Designing a nanobody against a DUF559 domain-containing protein

The nanobody covered a largely nonpolar surface of a DUF559 domain-containing protein from Acidipropionibacterium virtanenii, spanning the N-terminal strand, neighbouring strands and nearby loops. All structures and outcomes here were computed, with predicted interface quality rather than an assay deciding each verdict.

Target sequence: MMRAHLAALGCPLPVLQFVLRDPDGRFVSRNDFGWPDWKVVAEYDGMGKYTTLLKPGETAADAIAREKAREADIRAQGYEFTRFMAQDLRKPEKAAARLMKLLRANGYRG

Starting nanobody: QVQLVESGGGSVQAGGSLRLSCAASGQTSGLINAGWFRQAPGKEREGVAALKVFSGSTYYADSVKGRFTVSLDNAKNTVYLQMNSLKPEDTALYYCAAVFLLALPGGGFLLAQYWGQGTQVTVSA

The two are predicted to dock like this:
């Protein structure tokens, strides 16, 4: 049974598992969703709200530092970064509006 | 519609192993994320393990790291949780969750999260 959903009406389809590269072609990040025409990337992080999920061999402090560094690298490429959390599935209009604001700020006209 | 069905729960002595399965059926295209949650009596539900489908990246709660392994068989649309070195503290109702992205007619997309009904795991001392 579907328990929660987010509908981003009027939002263009993302590229799934979008790979962001720097101008030299070097790997910067892979994100759940990308809108390269408007330099926006996003993650779905609904599982993280209820617990801290860690990569093997990583402490909680390591995970925080890794995510901060990753986000900084994304922003260094001129991209906006946003997250969808479990609460966004319960308040989908606000989450969709937040995404659309980022896209429109970068030239999306839809 | 997507339906998630868990199986593989049961009772086991501490130190034992169990393998949980979560079979997805229905409209299963667009799966982006899957994982396992658990809830012990009197406690809040917590995430146990998660997998990002396209990258293959796996993530674990600190309390299960090194003991549990999450995996996906794409051909069978089935997510697994291998649980080794089980402890009484692992006793809980285990839920599968999966997230799908679907394109909407006329533009936009739907991000939908589905849950199974849960399978009980009981670990005796």
């Amino acid at each position: 049974m579907m328990r929660a959903h987010l509908a981003a009406l009027g939002c263009p389809l993302p590229v799934l598992q979008f790979v962001l590269r720097d101008p030299d072609g070097r790997f910067v990040s892979r994100n759940d969703f990308g809108w390269p025409d408007w330099k926006v990337v996003a993650e779905y992080d609904g599982m993280g709200k209820y617990t801290t999920l860690l990569k093997p061999g990583e402490t909680a402090a390591d995970a925080i530092a890794r995510e901060k560094a990753r986000e900084a690298d994304i922003r260094a490429q001129g991209y906006e970064f946003t997250r969808f959390m479990a609460q966004d599935l319960r308040k989908p209009e606000k989450a969709a509006a937040r995404l659309m604001k980022l896209l429109r700020a970068n030239g999306y006209r839809g | 519609q997507v339906q998630l069905v868990e199986s593989g729960g049961g009772s086991v002595q501490a130190g034992g192993s169990l393998r949980l399965s979560c079979a997805a059926s229905g409209q299963t295209s667009g799966l982006i994320n899957a994982g396992w949650f658990r809830q012990a009596p009197g406690k809040e539900r917590e995430g146990v393990a998660a997998l990002k489908v396209f990258s293959g990246s796996t993530y674990y709660a600190d309390s299960v790291k090194g003991r549990f392994t999450v995996s996906l068989d794409n051909a069978k649309n089935t997510v697994y949780l291998q649980m080794n070195s089980l402890k009484p503290e692992d006793t809980a109702l285990y839920y599968c969750a999966a997230v799908f992205l679907l394109a909407l007619p006329g533009g936009g997309f739907l991000l939908a999260q589905y849950w199974g009904q849960g399978t009980q795991v009981t670990v005796s001392a």

Numbering is sequential along each chain, not an antibody scheme. Residues belong to the binder unless marked as the target's. Each variant was built on and compared with the best design so far, the template.

1. p.Ser55Gly/p.Tyr59Val/p.Leu111Phe/p.Tyr114Leu. In CDR2, Ser55 grazed the target and Tyr59 lay against target Leu53 and Lys55. In CDR3, Leu111 met target Leu6, Phe33 and Leu89, and Tyr114 met target Met1. With these mutations, the complex was predicted to form less readily. No reliable pose emerged, so lost tyrosine surface and crowding at 111 were only candidate explanations.

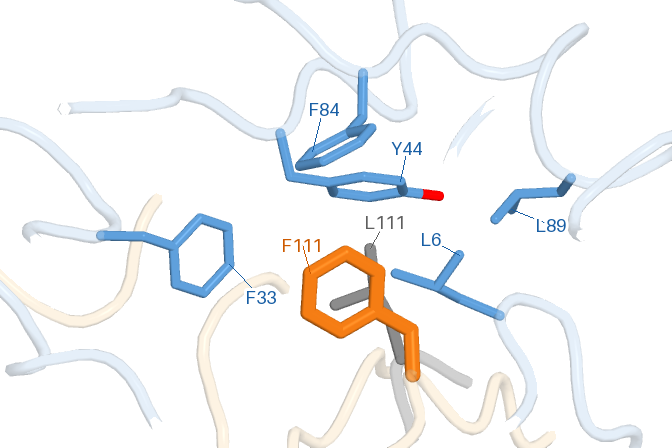
The p.Leu111Phe site near target Leu6, Phe33 and Leu89, with the old side chain gray, the new one orange and target residues blue. These views use one predicted model apiece and draw its polar contacts as dashes; some don't hold up in repeat predictions, and the text doesn't count them.

2. p.Phe109Ser. This CDR3 ring nestled among target Leu6, Cys11, Leu13, Pro14 and Trp35. Upon mutation, the modelled complex formed far less readily. The binder could not be placed confidently, probably because small, polar serine left a hydrophobic pocket empty.

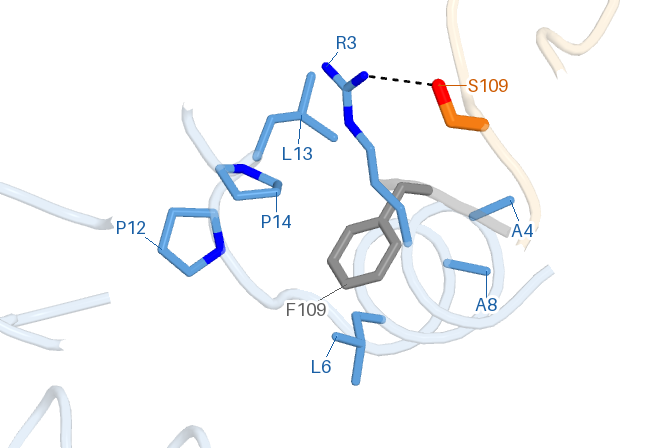
The p.Phe109Ser site with target Leu6, Leu13 and Pro14.

3. p.Gly30Asp/p.Ser55Gly/p.Leu102Phe/p.Gln113Glu. Gly30 (CDR1) and Leu102 (CDR3) had no consistent partners, Ser55 was peripheral, and Gln113 (CDR3) hydrogen-bonded to target Tyr44 and touched target Leu89. Swapped into the template, the set boosted predicted binding and was carried forward. Asp30 reached target Leu16, while Glu113 kept the bond to target Tyr44 and paired backbones with target Ala4. Gly55 and Phe102 contributed little contact. Better strand pairing may have helped, but no mutation could be credited alone.

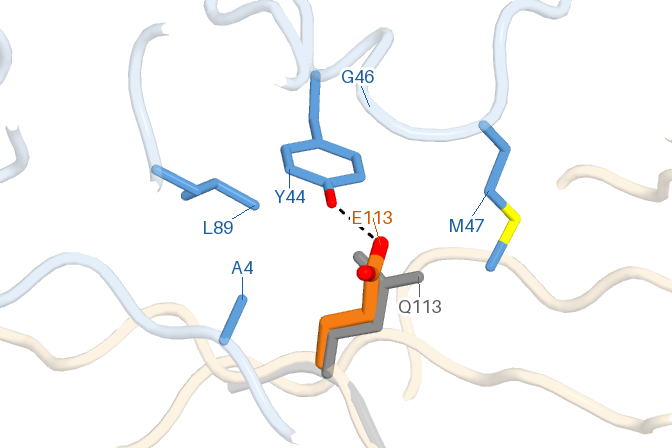
The p.Gln113Glu site with target Ala4, Tyr44 and Leu89.

4. p.Ile32Arg/p.Ala97Met/p.Val99Ala/p.Tyr114Asp. Ile32 (CDR1) rested on target Leu16, Asp32 and Phe33. In CDR3, Val99 met target Tyr44, while Ala97 and Tyr114 brushed target Met47 and Met2, respectively. Together the mutations weakened predicted affinity. The pose moved, Arg32 made only glancing contact, and Lys52 lost its salt bridge to target Asp32. These losses apparently outweighed Met97 settling against target Met47 and a new salt bridge from Asp114 to target Arg3.

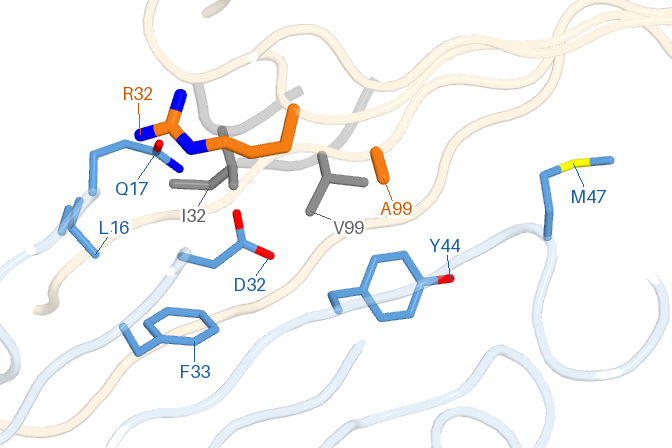
The p.Ile32Arg/p.Val99Ala sites with target Asp32, Phe33 and Tyr44.

5. p.Ile32Leu/p.Gly107Ser/p.Gly108Ala/p.Phe109Val. Ile32 sat as before, and Gly107 skimmed target Leu9 and Gly10. Gly108 and Phe109 made backbone hydrogen bonds to target Cys11 and Ala8, respectively, with the ring in its pocket. This combination yielded a much looser predicted binder. No dependable pose was found. Valine probably underfilled the pocket, though replacing the flexible glycines could also have strained the loop.

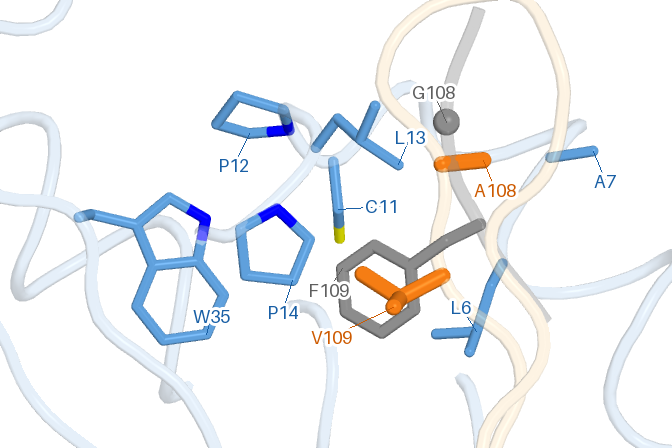
The p.Gly108Ala/p.Phe109Val sites with target Cys11, Pro14 and Trp35.

6. p.Ala34Met/p.Ala50Ile/p.Phe54Tyr/p.Leu110Ile. Ala34 (CDR1) grazed target Met47. In CDR2, Ala50 touched target Lys49, and Phe54 touched target Leu16 and Gln17. Leu110 (CDR3) lay over target His5 and Ala7. Applied to the template, the set was binding-neutral in the model and was not kept. Ile50 reached target Met47 and Leu53, Tyr54 retained only target Gln17, Ile110 retained only target Ala7, and Met34 found no lasting partner. Gains and losses may have cancelled.

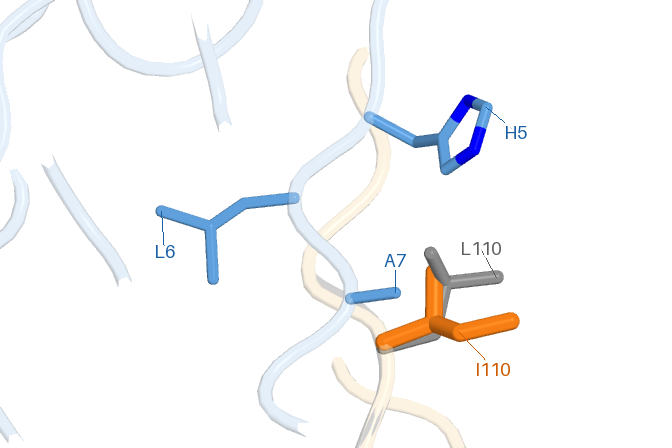
The p.Leu110Ile site with target His5, Leu6 and Ala7.

7. p.Leu110Trp. Leu110 covered His5 and Ala7 on the target's N-terminal strand. With tryptophan there, the complex was expected to form far less readily. The indole added contact with target Leu6, while Glu113 stopped resting against target Ala4. Its bulk may have disturbed the strand pairing, but the contacts hardly explained so large a drop.

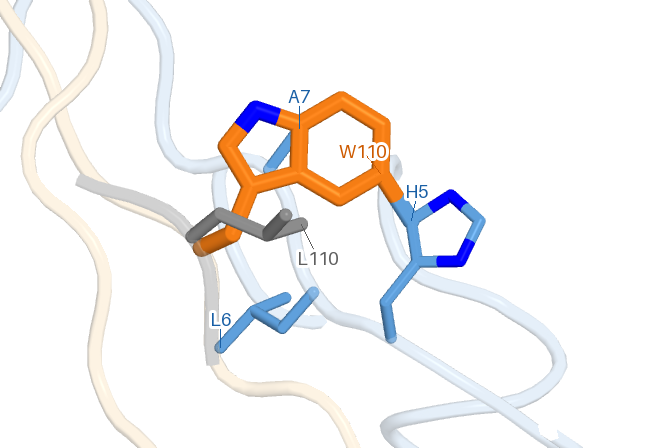
The p.Leu110Trp site along target His5, Leu6 and Ala7.

8. p.Gly35Ile. Gly35, at the end of CDR1, only brushed target Met47. Upon mutation, the modelled complex formed more readily, and this became the template. Ile35 sat against target Gly46, Asn33 reached target Tyr44, and framework Phe37 traded target Met47 for Tyr50. The branched side chain likely filled a gap beside the target's glycine, which leaves its backbone accessible.

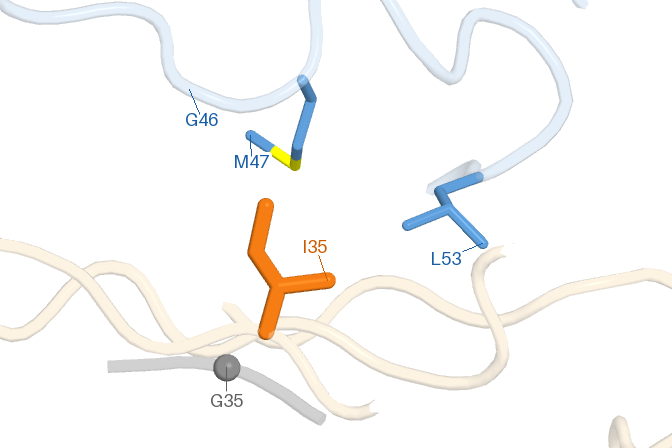
The p.Gly35Ile site with target Gly46, Met47 and Leu53.

9. p.Phe109Trp. Phe109 was enclosed by target Ala8, Cys11, Pro14, Trp35 and Leu99. Swapping in tryptophan left predicted binding about the same, so phenylalanine stayed. Trp109 also reached target Leu6, Leu13 and Phe84 and hydrogen-bonded to the backbone of target Pro12. The pocket seemingly accepted a larger aromatic without rewarding the extra contact.

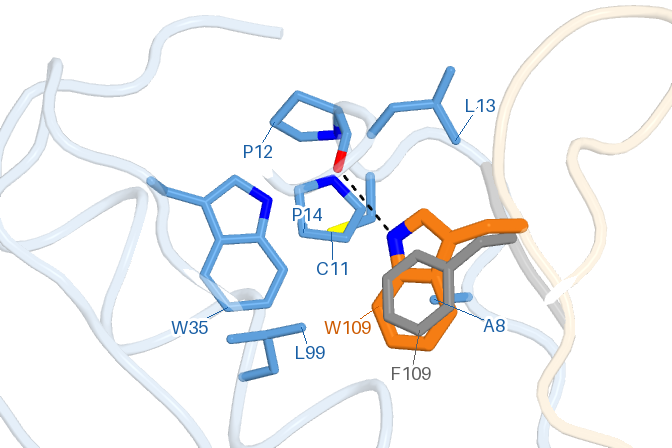
The p.Phe109Trp site among target Pro12, Pro14, Trp35 and Leu99.

10. p.Ala112Glu. Ala112 in CDR3 rested against target Met2. This mutation greatly weakened predicted affinity. Glu112 lost that contact and only skimmed target Ala4, while Glu113 lost a backbone hydrogen bond to target Arg3. A long, charged side chain probably fitted poorly here and loosened the paired strands.

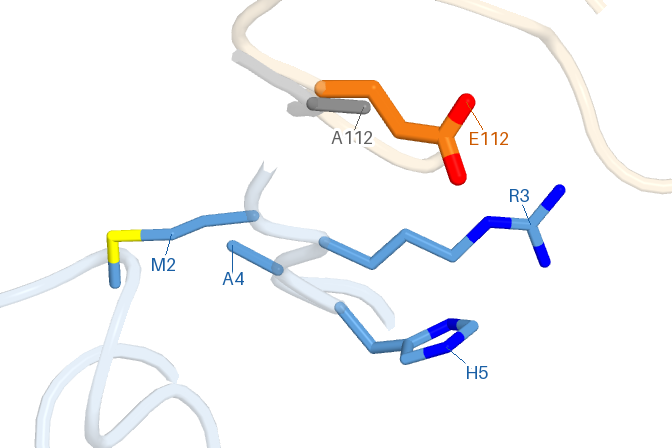
The p.Ala112Glu site beside target Met2, Arg3 and Ala4.

11. p.Gly55Ser. Gly55 lay at the rim, just reaching target Gln17 and Arg30. Restoring serine yielded a binder computed to be about equivalent to the template, which was retained. Ser55 had no persistent partner, and Glu113 lost a salt bridge to target Arg90 at little apparent cost. This suggested that position 55 had not driven the outcomes of variants 1 and 3.

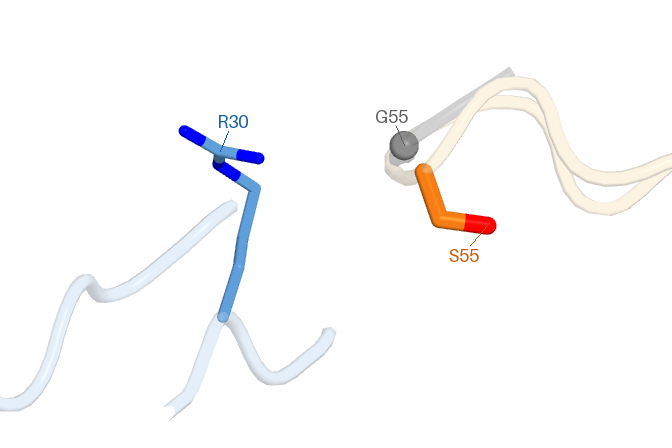
The p.Gly55Ser site near target Arg30.

12. p.Ile35Val/p.Leu101Glu/p.Phe109Ile/p.Leu111Phe. Ile35 met target Gly46, Leu101 (CDR3) met target Leu16 and Phe33, and Phe109 filled its pocket. Leu111 touched target Phe33 and Phe84 and paired backbones with target Leu6. Applied to the template, these mutations strongly disfavored predicted binding. The model settled on no trustworthy pose. A charge on the nonpolar patch and the missing ring at 109 were plausible but inseparable causes.

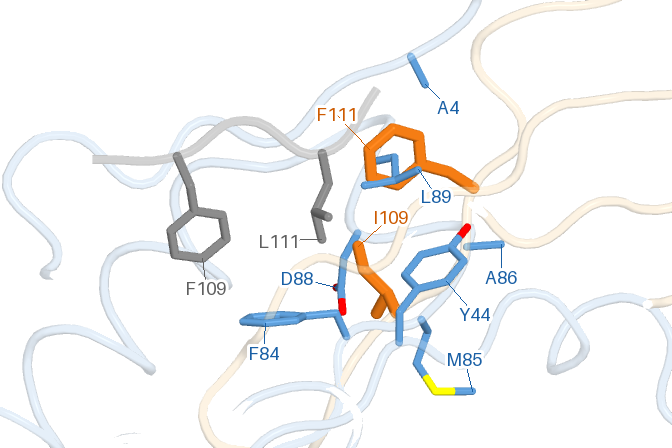
The p.Phe109Ile/p.Leu111Phe sites, overlaid on the template's pose, with target Tyr44, Phe84 and Leu89.

13. p.Ile35Phe/p.Leu101Arg/p.Phe109Leu/p.Leu111Tyr. The same residues were replaced, starting from the same contacts. With this set, the complex was predicted to form far less readily. Again the binder's placement was uncertain. Both sets combined a charge at 101, an aliphatic residue at 109 and an aromatic at 111, so any of these, or losing Ile35, might have been responsible.

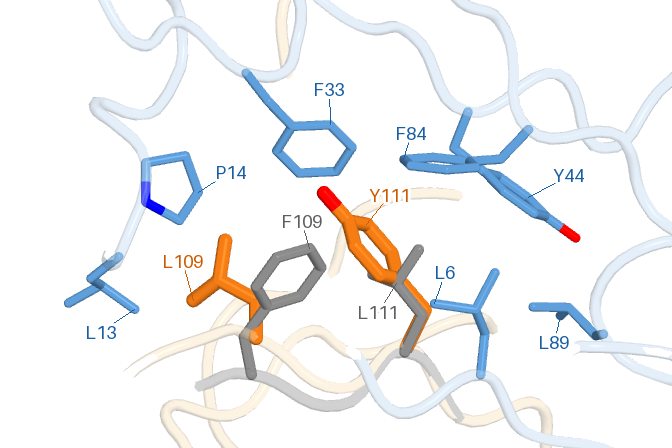
The p.Phe109Leu/p.Leu111Tyr sites, overlaid on the template's pose, with target Leu6, Pro14 and Phe33.

14. p.Tyr59Glu. Tyr59 spread across target Met47, Leu53, Leu54 and Lys55. Upon mutation, the computed complex formed much less readily. Glu59 kept only target Leu53 from that group and gained a salt bridge to target Arg66. The ion pair apparently could not replace a broad ring covering a mostly hydrophobic loop.

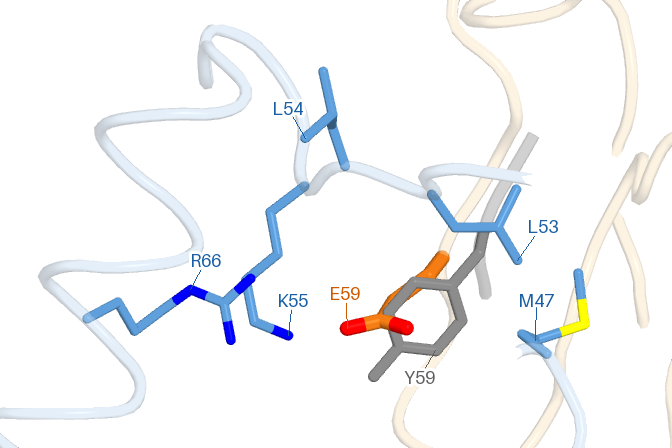
The p.Tyr59Glu site with target Met47, Leu53, Lys55 and Arg66.

15. p.Ile35Pro. Ile35 leaned on target Gly46. Swapped into the template, proline impaired predicted binding. Pro35 touched target Met47 instead, and Asn33 lost target Tyr44, undoing contacts gained in variant 8. Proline lacks isoleucine's reach and a backbone NH, so it may have both underfilled the gap and distorted its own strand.

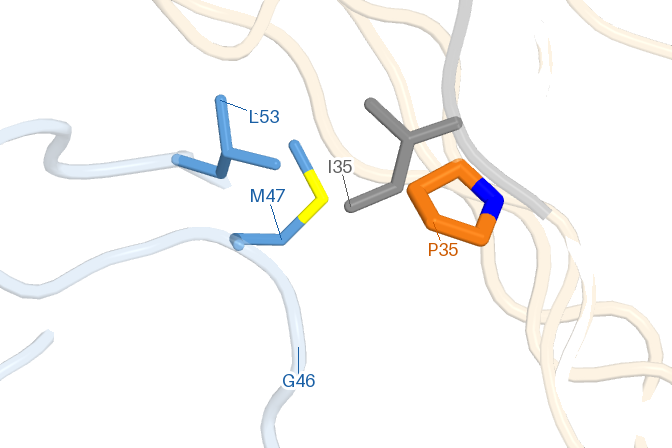
The p.Ile35Pro site with target Gly46, Met47 and Leu53.

16. p.Leu101Phe. Leu101 lay on target Leu16 and Phe33. This mutation improved predicted affinity and was kept. Phe101 held both contacts and extended to target Pro14. The larger, flat side chain likely covered this nonpolar patch more completely.

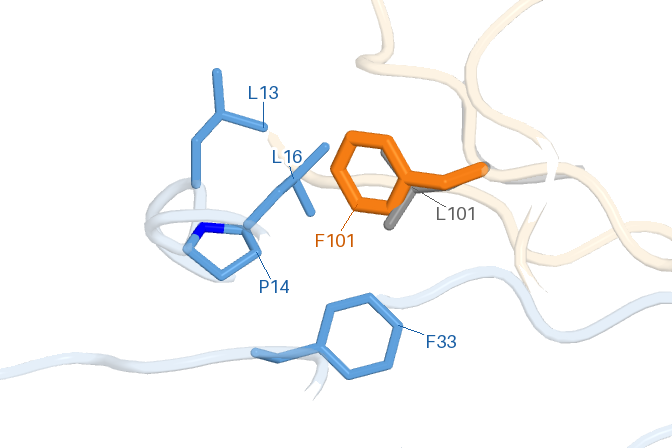
The p.Leu101Phe site with target Pro14, Leu16 and Phe33.

Variant 16 was the best design overall, carrying p.Gly30Asp/p.Gly35Ile/p.Ser55Gly/p.Leu101Phe/p.Leu102Phe/p.Gln113Glu. Its interface was modelled confidently, and its predicted binding was far better than that of the starting nanobody.

Final nanobody: QVQLVESGGGSVQAGGSLRLSCAASGQTSDLINAIWFRQAPGKEREGVAALKVFGGSTYYADSVKGRFTVSLDNAKNTVYLQMNSLKPEDTALYYCAAVFFFALPGGGFLLAEYWGQGTQVTVSA

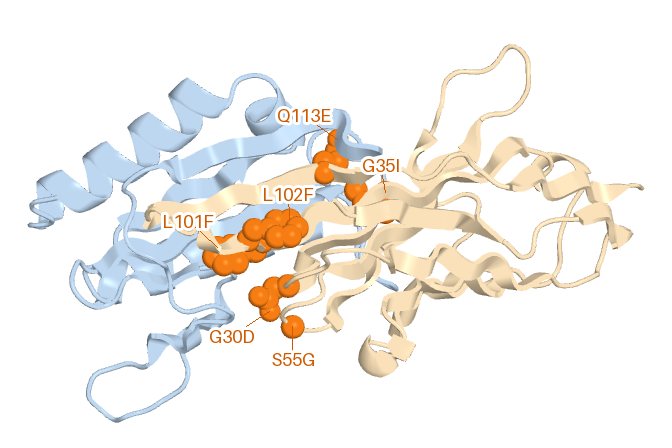
The whole final complex, with the target pale blue, the binder pale orange and side chains that differ from the start as orange spheres.

For this target, the predictions favored backbone pairing between binder residues 108 to 115 and the target's N-terminal stretch, anchored by hydrophobic side chains. They favored phenylalanine or tryptophan at 109 in the pocket by target Trp35, phenylalanine at 101 over target Pro14, Leu16 and Phe33, isoleucine at 35 against target Gly46, and tyrosine at 59 across the loop around target Leu53. Small, nonpolar Ala112 and medium-sized Leu110 suited the paired strand. Lys52 supplied salt bridges to target Asp32 and Glu43, though it was never varied, while position 55 accepted glycine or serine.

The predictions argued against serine at 109, tryptophan at 110, glutamate at 59 or 112, and proline at 35. Charges at 32 or 101, aliphatic residues at 109 and aromatics at 111 also looked risky, but were tried only in combinations. Added contacts or salt bridges tended not to help when they came at the expense of hydrophobic fit or strand pairing.